Changing an antibody against YjjP, round by round

The target was the inner membrane protein YjjP from Gammaproteobacteria, possibly just one domain of it.

Target sequence: MMMEQAYQRGVTRACVQTALLLLQHGAESTVVVQMAQRLGIALGVESVECALTANAVVITTLSNQHCITTVRKIPIKASICKW

Starting antibody Fv, with heavy (HC) and light (LC) chains each numbered sequentially: VH: EVQLVESGGGLVQPGGSLRLSCAASEFTSGGLAQSWVRQAPGKGLEWVSVIIFDEEIDYADSVKGRFTISRDSSKNTLYLQMNSLRAEDTAVYYCARFGHFAALAYWGQGTLVTVSS VL: DIQMTQPPSPLFASVGDRVTITCRASQSISNSLAWYQQKPGKAPKLLIYKASNLLSGVPSRFSGSGSETEFTLTISSLQPDDFATYYCQQYSETTITFGQGTKVEIK

A model of the two together, with the target as the first chain:
Amino acid sequence: MMMEQAYQRGVTRACVQTALLLLQHGAESTVVVQMAQRLGIALGVESVECALTANAVVITTLSNQHCITTVRKIPIKASICKW
Amino acid sequence: EVQLVESGGGLVQPGGSLRLSCAASEFTSGGLAQSWVRQAPGKGLEWVSVIIFDEEIDYADSVKGRFTISRDSSKNTLYLQMNSLRAEDTAVYYCARFGHFAALAYWGQGTLVTVSS
Amino acid sequence: DIQMTQPPSPLFASVGDRVTITCRASQSISNSLAWYQQKPGKAPKLLIYKASNLLSGVPSRFSGSGSETEFTLTISSLQPDDFATYYCQQYSETTITFGQGTKVEIK
């Protein structure tokens, strides 16, 4: 497996997981987006795009002309069903 | 800034098992990619295994099927389960972490594993 | 797996010499190549990453060059602290492999 792609995939998943954790703890969407972007840049990708919808987090990382996108459903719990 | 400390080495008979641990003092940007590297007495460095996000795991052919790499992110600890040990597995085992630029920037002090009758 | 080959060891040199250590990959690894220094009884120390990027704190007499399959580490003027074993390592694939090492010894 190509090391760069494996690492970038890992970074993308870490960004999504961080976004989900922040949402679970009630962080504002602006903070969630900023933190996900800062994490990806700190881990070495060139850019991070983060979109939050009512039902999902969509994160795309760009590195060396290669994009990786991860989509995860936002878990439906009583504590997060109000937004 | 990051300190890696290996433990779990010792003397074991052929066919035995050991579990190595590597504790890290703090999380780093490279903590998502980690490796075990070994060095037999008087010999060069030999890559053993790599783990990225608990999903991307690879092993050297010489240990495949006998060794298992894993980590516990809650304890910031890397493990190497070594089964069916052989004399040629005798080495100092280093844990190492990838730095921001994807080279092994952080190394522990090593733990000695001796496989002998 | 990608095989990394370094020339025969040891390499004998005197303080002040220009020392060049080569490393060849069995297939292209672009610039995903690192150089490490190791002294007896100690863990390896990263010197150079991405073939040519000097890690902060490493003396400027060290330099790296090359790409694809052929790489060199150069010490422009050998110092007493530089007698050690030098390893190249590829990280192009998840099967990250090392060269066998080149020991630089006093002539």

Every structure and binding outcome here was predicted by computer, and none was measured.

Round 1 tried HC I52Y + F53L + F98Q on the starting design, the first baseline. In the second heavy loop, I52 lay against target M3 and A6, and F53 against target G10 and V11. F98, in the third, also touched target M3. The variant ranked lower and had no reliable pose. Disturbing several hydrophobic contacts together may have been too much, but no single change could be blamed.

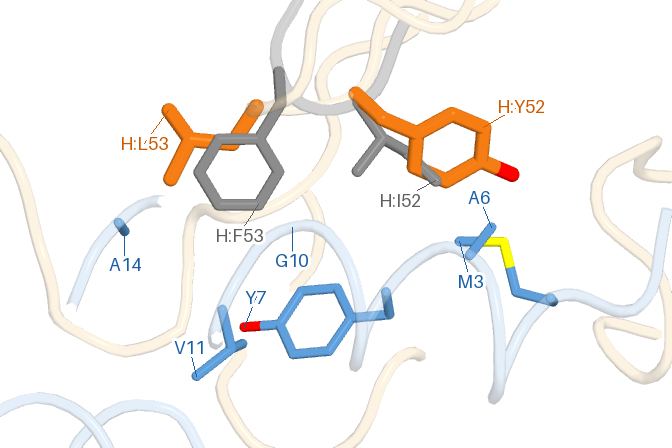
HC F53L and I52Y overlaid on the earlier pose near target M3, A6, G10 and V11, with old side chains gray, new ones orange and target residues blue. Throughout, dashed lines are the polar contacts of just the one model drawn; the text goes by what most predictions agree on, which may be fewer bonds.

Round 2 made HC I52L alone, rearranging the side chain that met target M3 and A6. It was predicted to be tolerated. Leucine kept M3 and let go of A6, suggesting some latitude for a hydrophobic residue of the same size. The baseline stayed.

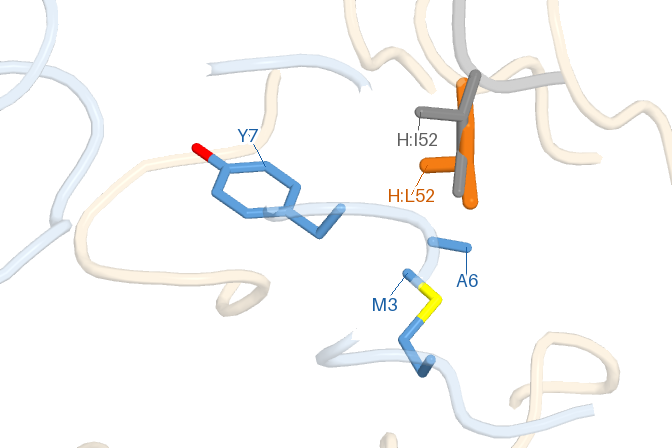
HC I52L beside target M3, A6 and Y7.

Round 3 combined HC S29Y + F53L + E55Y. S29 grazed target L43, F53 covered target G10 and V11, and E55 formed a salt bridge with target R13. The ranking hardly moved, and the changes were dropped. In a shifted pose, Y29 made no lasting contact, L53 added target Y7, and Y55 met target R13 and A14, with a backbone hydrogen bond to R13. HC E56 picked up a salt bridge to that arginine, perhaps making up for the lost one.

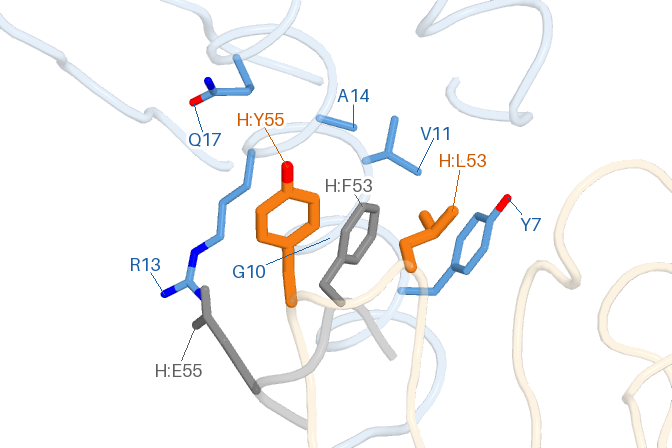
HC F53L and E55Y near target Y7, G10, V11, R13 and A14.

Round 4 tested LC Y91K, at a tyrosine in the third light loop that only brushed target M3. This was predicted to be damaging, and no dependable pose emerged. The ring may have supported the loop, or a charge may have been unwelcome beside the methionine.

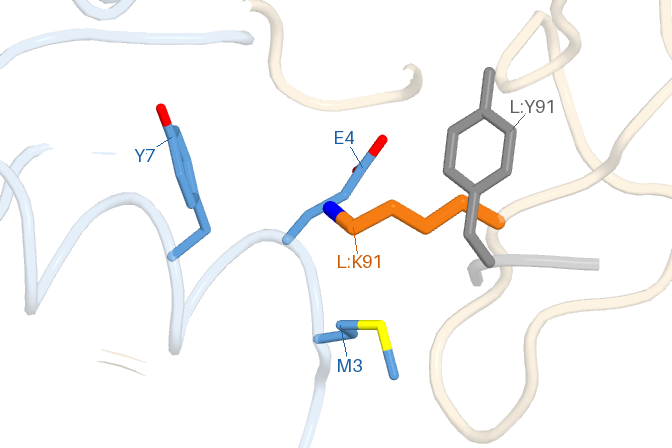
LC Y91K with target M3, E4 and Y7.

In round 5, HC G30H added a side chain where the first heavy loop had no stable contact. The variant ranked level with the baseline and was set aside. Histidine found no partner either.

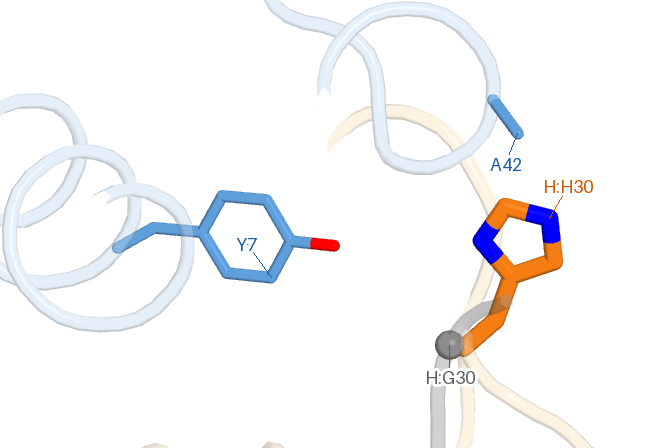
HC G30H shown with target Y7 and A42.

Round 6 made LC T94S. The threonine touched target M1 and M3 and shared a backbone hydrogen bond with M1. The change was expected neither to help nor to hurt, and was not kept. Serine lost M3 but preserved the hydrogen bond, which needed no particular side chain, while HC F101 gained contact with target E4.

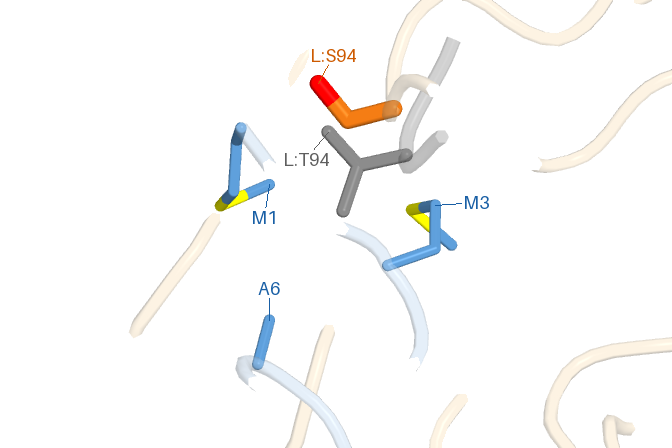
LC T94S next to target M1, M3 and A6.

Round 7 shortened an acid with LC E93D, at a position skimming target M1, M2 and M3. It was predicted to be neutral, so the baseline stood. Aspartate made the same faint contacts, and length seemed to matter little there.

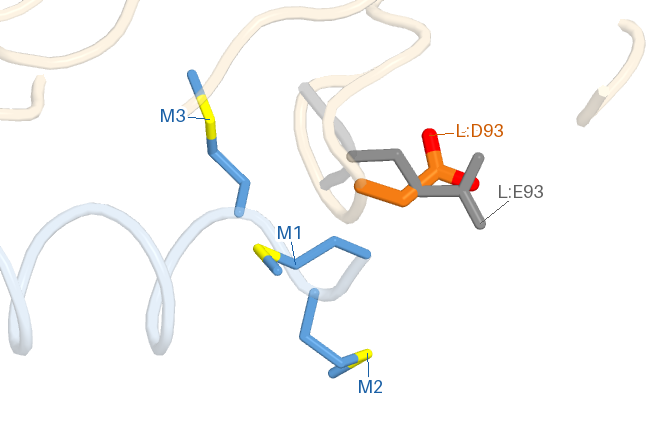
LC E93D alongside target M1, M2 and M3.

Round 8 tried HC S29A + G30W + L32I + I52L. S29 grazed target L43 and L32 rested on it, G30 had no partner, and I52 met target M3 and A6. The set ranked about the same and was left behind. W30 reached target Q17, L52 held both contacts, and HC F101 gained target E4, Y7 and S63. A29 and I32 had no stable contact, so gains and losses may have cancelled.

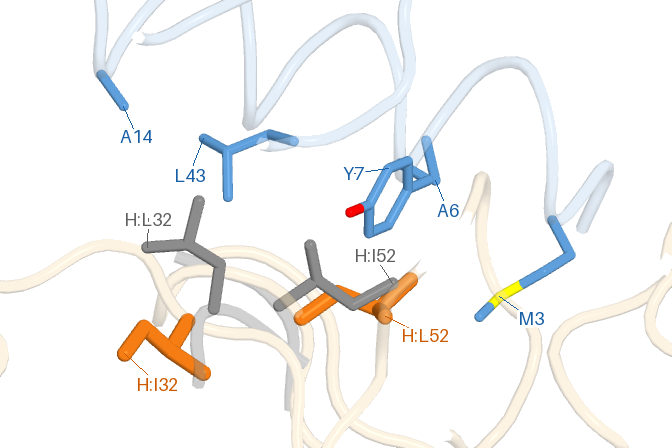
HC I52L and L32I with target M3, A6, Y7 and L43.

Round 9 joined HC F98V + LC Y91H + LC S92M. All three sat by target M3: F98 against it, Y91 at its edge, and S92 hydrogen-bonded to it backbone to backbone. The combination was predicted to be tolerated, without displacing the baseline. V98 lost its contact, H91 still brushed M3, and M92 kept the bond while adding target M2. Histidine's ring may have stood in for tyrosine as lysine could not.

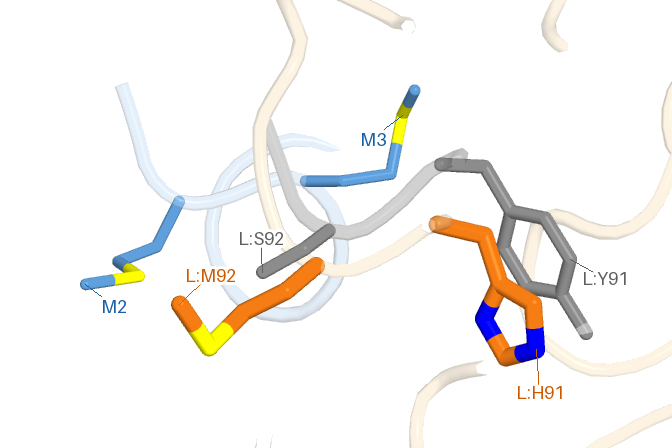
LC S92M and Y91H by target M2 and M3.

Round 10 made LC S92Y alone, at the serine whose backbone bonded to target M3. It ranked far higher and became the baseline. Tyrosine kept the bond and lay against target M2. Elsewhere, HC L32 gained target V11 and HC F53 gained target R13 and Q17, though HC I52 lost M3. Methionine had also reached M2, amid other changes, so that contact was probably not the whole story. The broad, rigid ring may have seated the whole antibody better.

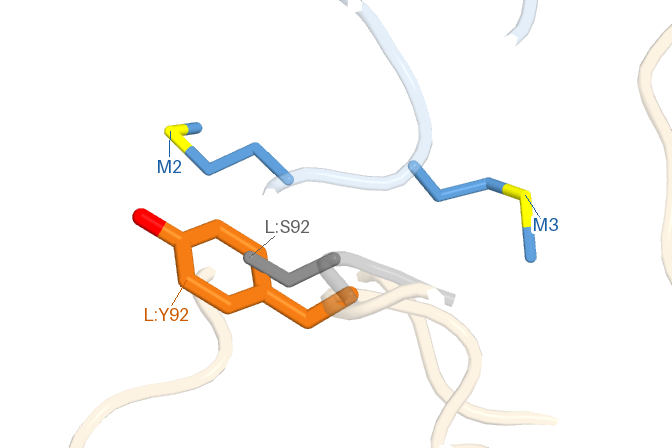
LC S92Y with target M2 and M3.

Round 11 brought HC L32I + HC F53Y + HC E56D + LC E93D. By then L32 touched target Y7, V11 and L43, and F53 spanned target G10, R13, A14 and Q17. E56 met target A6 and formed salt bridges with R9 and R13, while E93 skimmed the target's opening methionines. The set was predicted to be advantageous and was carried forward.

I32 added target G10, Y53 gave up Q17, D56 touched M1 and kept the R9 bridge, and D93 remained peripheral. HC H100 gained a hydrogen bond to target Y7. A closer fit around G10, where the missing side chain leaves room on the helix, was plausible, but the credit could not be divided.

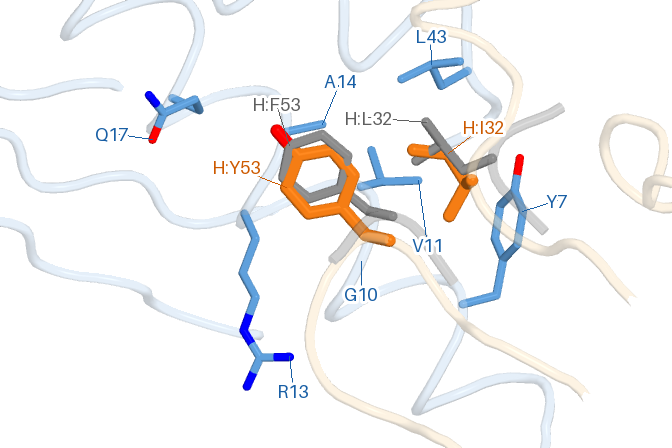
HC L32I and F53Y near target Y7, G10, V11, R13, A14 and L43.

Round 12 tested HC A33G + Y53D + H100G. A33 touched target Y7, and Y53 covered target G10, R13 and A14. H100 rested on target L43 and hydrogen-bonded to Y7 and the backbone of A42. These changes were expected to hurt and were dropped. G33 lost its contact, and G100 had only a backbone bond to Y7. D53 formed a salt bridge to R13, but HC D54 lost its own, so the design apparently gave up packing merely to relocate a charge pair.

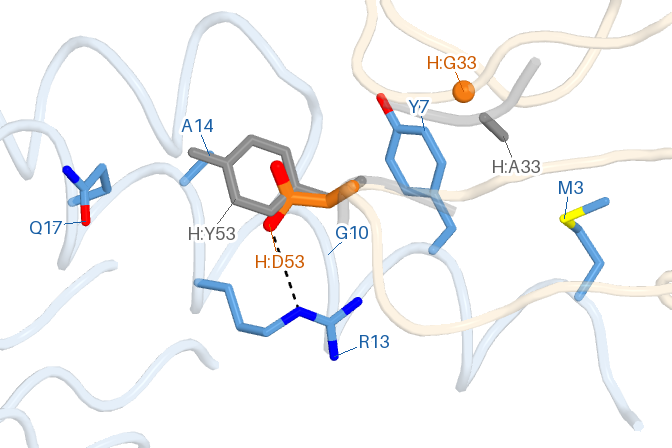
HC Y53D and A33G with target Y7, G10, R13 and A14.

Round 13 made HC S29D + Y53G + D54Y. S29 grazed target L39 and L43, Y53 lay along the helix at target G10, R13 and A14, and D54 paired with R13. The variant ranked below the baseline. D29 had no stable partner, G53 scarcely reached G10, and Y54 only brushed target Q17. HC H100 also lost its bond to target Y7. A ring one position along seemed unable to replace the original ring and acid.

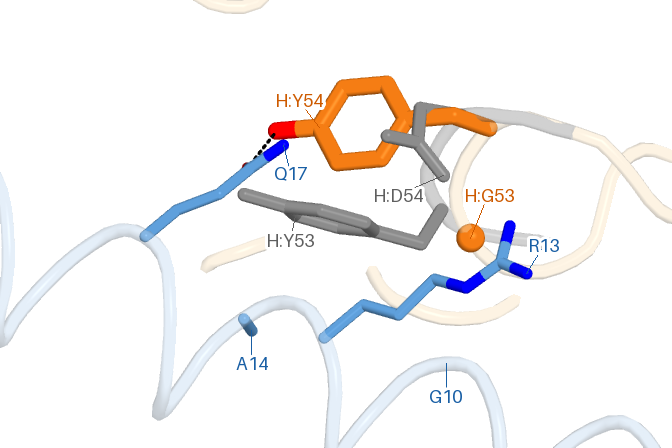
HC Y53G and D54Y beside target G10, R13, A14 and Q17.

Round 14 combined HC I32H + HC Y53D + HC D54W + LC D93N. I32 touched target Y7, G10, V11 and L43, Y53 and D54 both engaged target R13, and D93 skimmed the target's N-terminus. The set was predicted to be very damaging. H32 retained only L43, D53 touched G10 and bridged to R13 but lost A14, W54 grazed target Q17, and N93 stayed marginal. Putting polar residues over a largely nonpolar face of the helix was the likely cost.

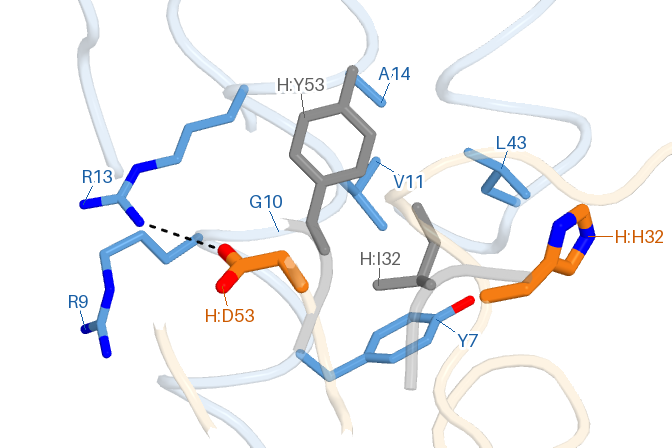
HC Y53D and I32H near target Y7, G10, V11, R13 and L43.

Round 15 tried HC A33V + HC G99L + LC T95S. A33 touched target Y7, while the other two had no lasting target contact. The trio was expected to help and became the new baseline. V33 reached both target M3 and Y7, and L99 and S95 still made no stable contact. HC F101 gained M3 and HC D56 gained target A6, while HC H100 lost its hydrogen bonds to Y7 and A42, which were apparently dispensable. Valine may have filled a small hydrophobic gap, though the other changes could have reshaped the loops.

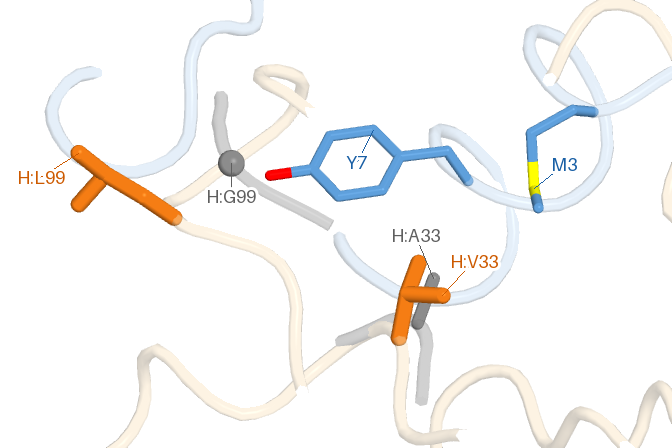
HC A33V and G99L with target M3 and Y7.

Round 16 made HC V50T + HC Y53F + LC D93E + LC T94S. V50 brushed target M3, Y53 covered target G10, R13 and A14, D93 skimmed the N-terminus, and T94 touched target M1 and M3. This ranked lower and was discarded. F53 kept those contacts and added target Q17, and E93 stayed marginal, but T50, S94 and HC F101 all lost M3. Serine at LC 94 had been tolerated alone, so the combined retreat from M3 may have mattered.

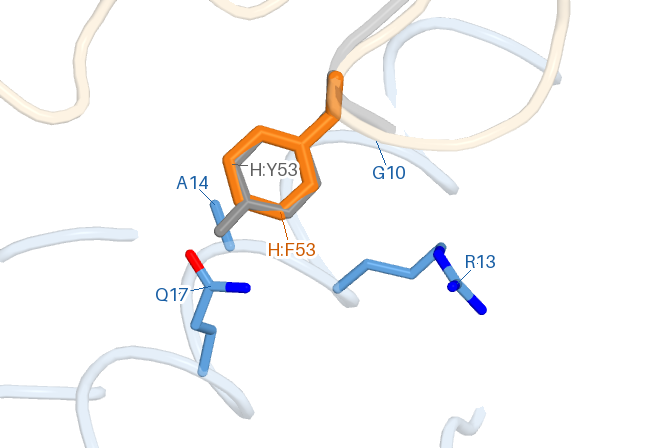
HC Y53F against target G10, R13, A14 and Q17.

Round 17 tested HC V33F + I52E + H100Q + F101Y. V33 met target M3 and Y7, I52 met M3 and A6, H100 met L43, and F101 met M3, E4 and Y7. The changes were expected to hurt badly. F33 added A6, Q100 switched to Y7, and Y101 lost M3. E52 also left M3, forming salt bridges with target R9 and R13 and a hydrogen bond to the G10 backbone, while HC D54 lost its bridge. Crowding and a partly buried charge may have outweighed the new bonds.

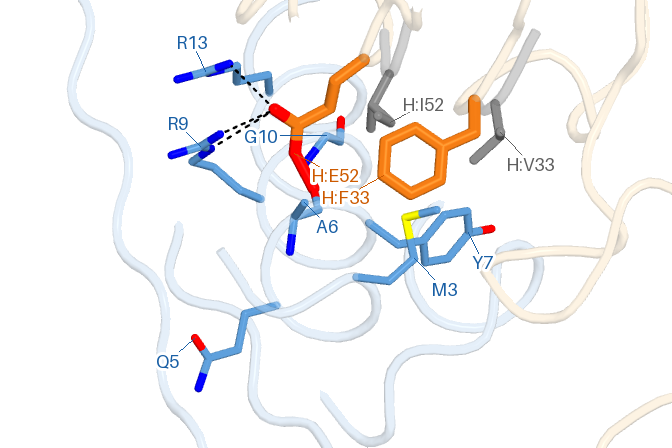
HC I52E and V33F among target M3, A6, Y7, R9, G10 and R13.

Round 18 brought HC I32L + Y53S + F101L. I32 spanned target Y7, G10, V11 and L43, Y53 covered G10, R13 and A14, and F101 touched M3, E4 and Y7. The set was predicted to be damaging. L32 lost L43, L101 lost M3, and S53 offered just a hydrogen bond to R13, whose bridge to HC D54 disappeared. Thinner hydrophobic coverage was the probable cause.

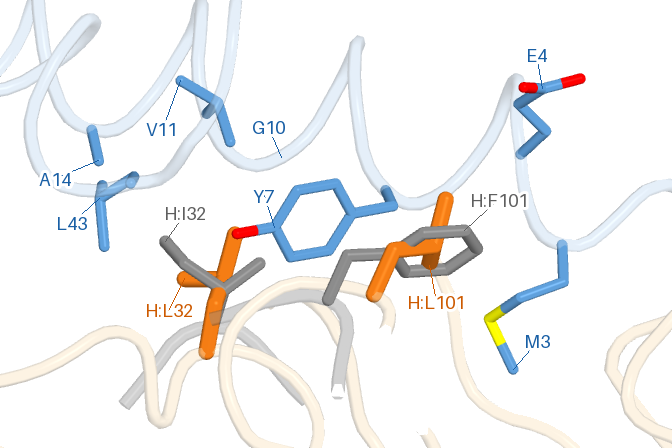
HC I32L and F101L near target M3, E4, Y7, V11 and L43.

The best design was therefore the baseline from round 15, carrying HC L32I + A33V + F53Y + E56D + G99L and LC S92Y + E93D + T95S. It ranked far above the start, with a confidently predicted interface.

Its sequence: VH: EVQLVESGGGLVQPGGSLRLSCAASEFTSGGIVQSWVRQAPGKGLEWVSVIIYDEDIDYADSVKGRFTISRDSSKNTLYLQMNSLRAEDTAVYYCARFLHFAALAYWGQGTLVTVSS VL: DIQMTQPPSPLFASVGDRVTITCRASQSISNSLAWYQQKPGKAPKLLIYKASNLLSGVPSRFSGSGSETEFTLTISSLQPDDFATYYCQQYYDTSITFGQGTKVEIK

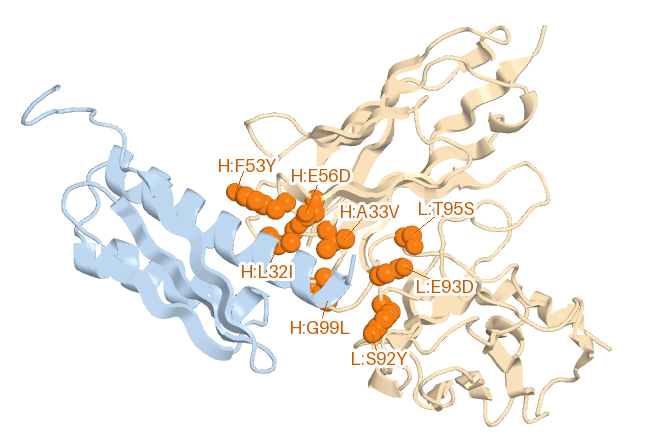
The final complex, with the target pale blue, the binder pale orange and side chains that differ from the start as orange spheres.

The predictions favored a binder that gripped the target's N-terminus and covered the helix after it. LC 92 and 94 supplied backbone hydrogen bonds to target M3 and M1, and tyrosine at LC 92, against target M2, was the only gain traced to a single change. Around target M3, A6, Y7, V11 and L43, the preference was for hydrophobic side chains: isoleucine at HC 32, valine at HC 33, isoleucine or leucine at HC 52, and phenylalanine at HC 101. An aromatic ring at HC 53, tyrosine in the best design, covered target G10 and A14, while acids at HC 54, 55 and 56 met target R13 and R9.

The predictions went against lysine at LC 91. They also disfavored combinations that put small or acidic residues at HC 53, removed the acid at HC 54, made HC 32 or 52 polar, or placed glycine or phenylalanine at HC 33. Since those changes came in groups, each was only a suspect, but new salt bridges never rescued a variant that had given up hydrophobic contact from the improved baselines.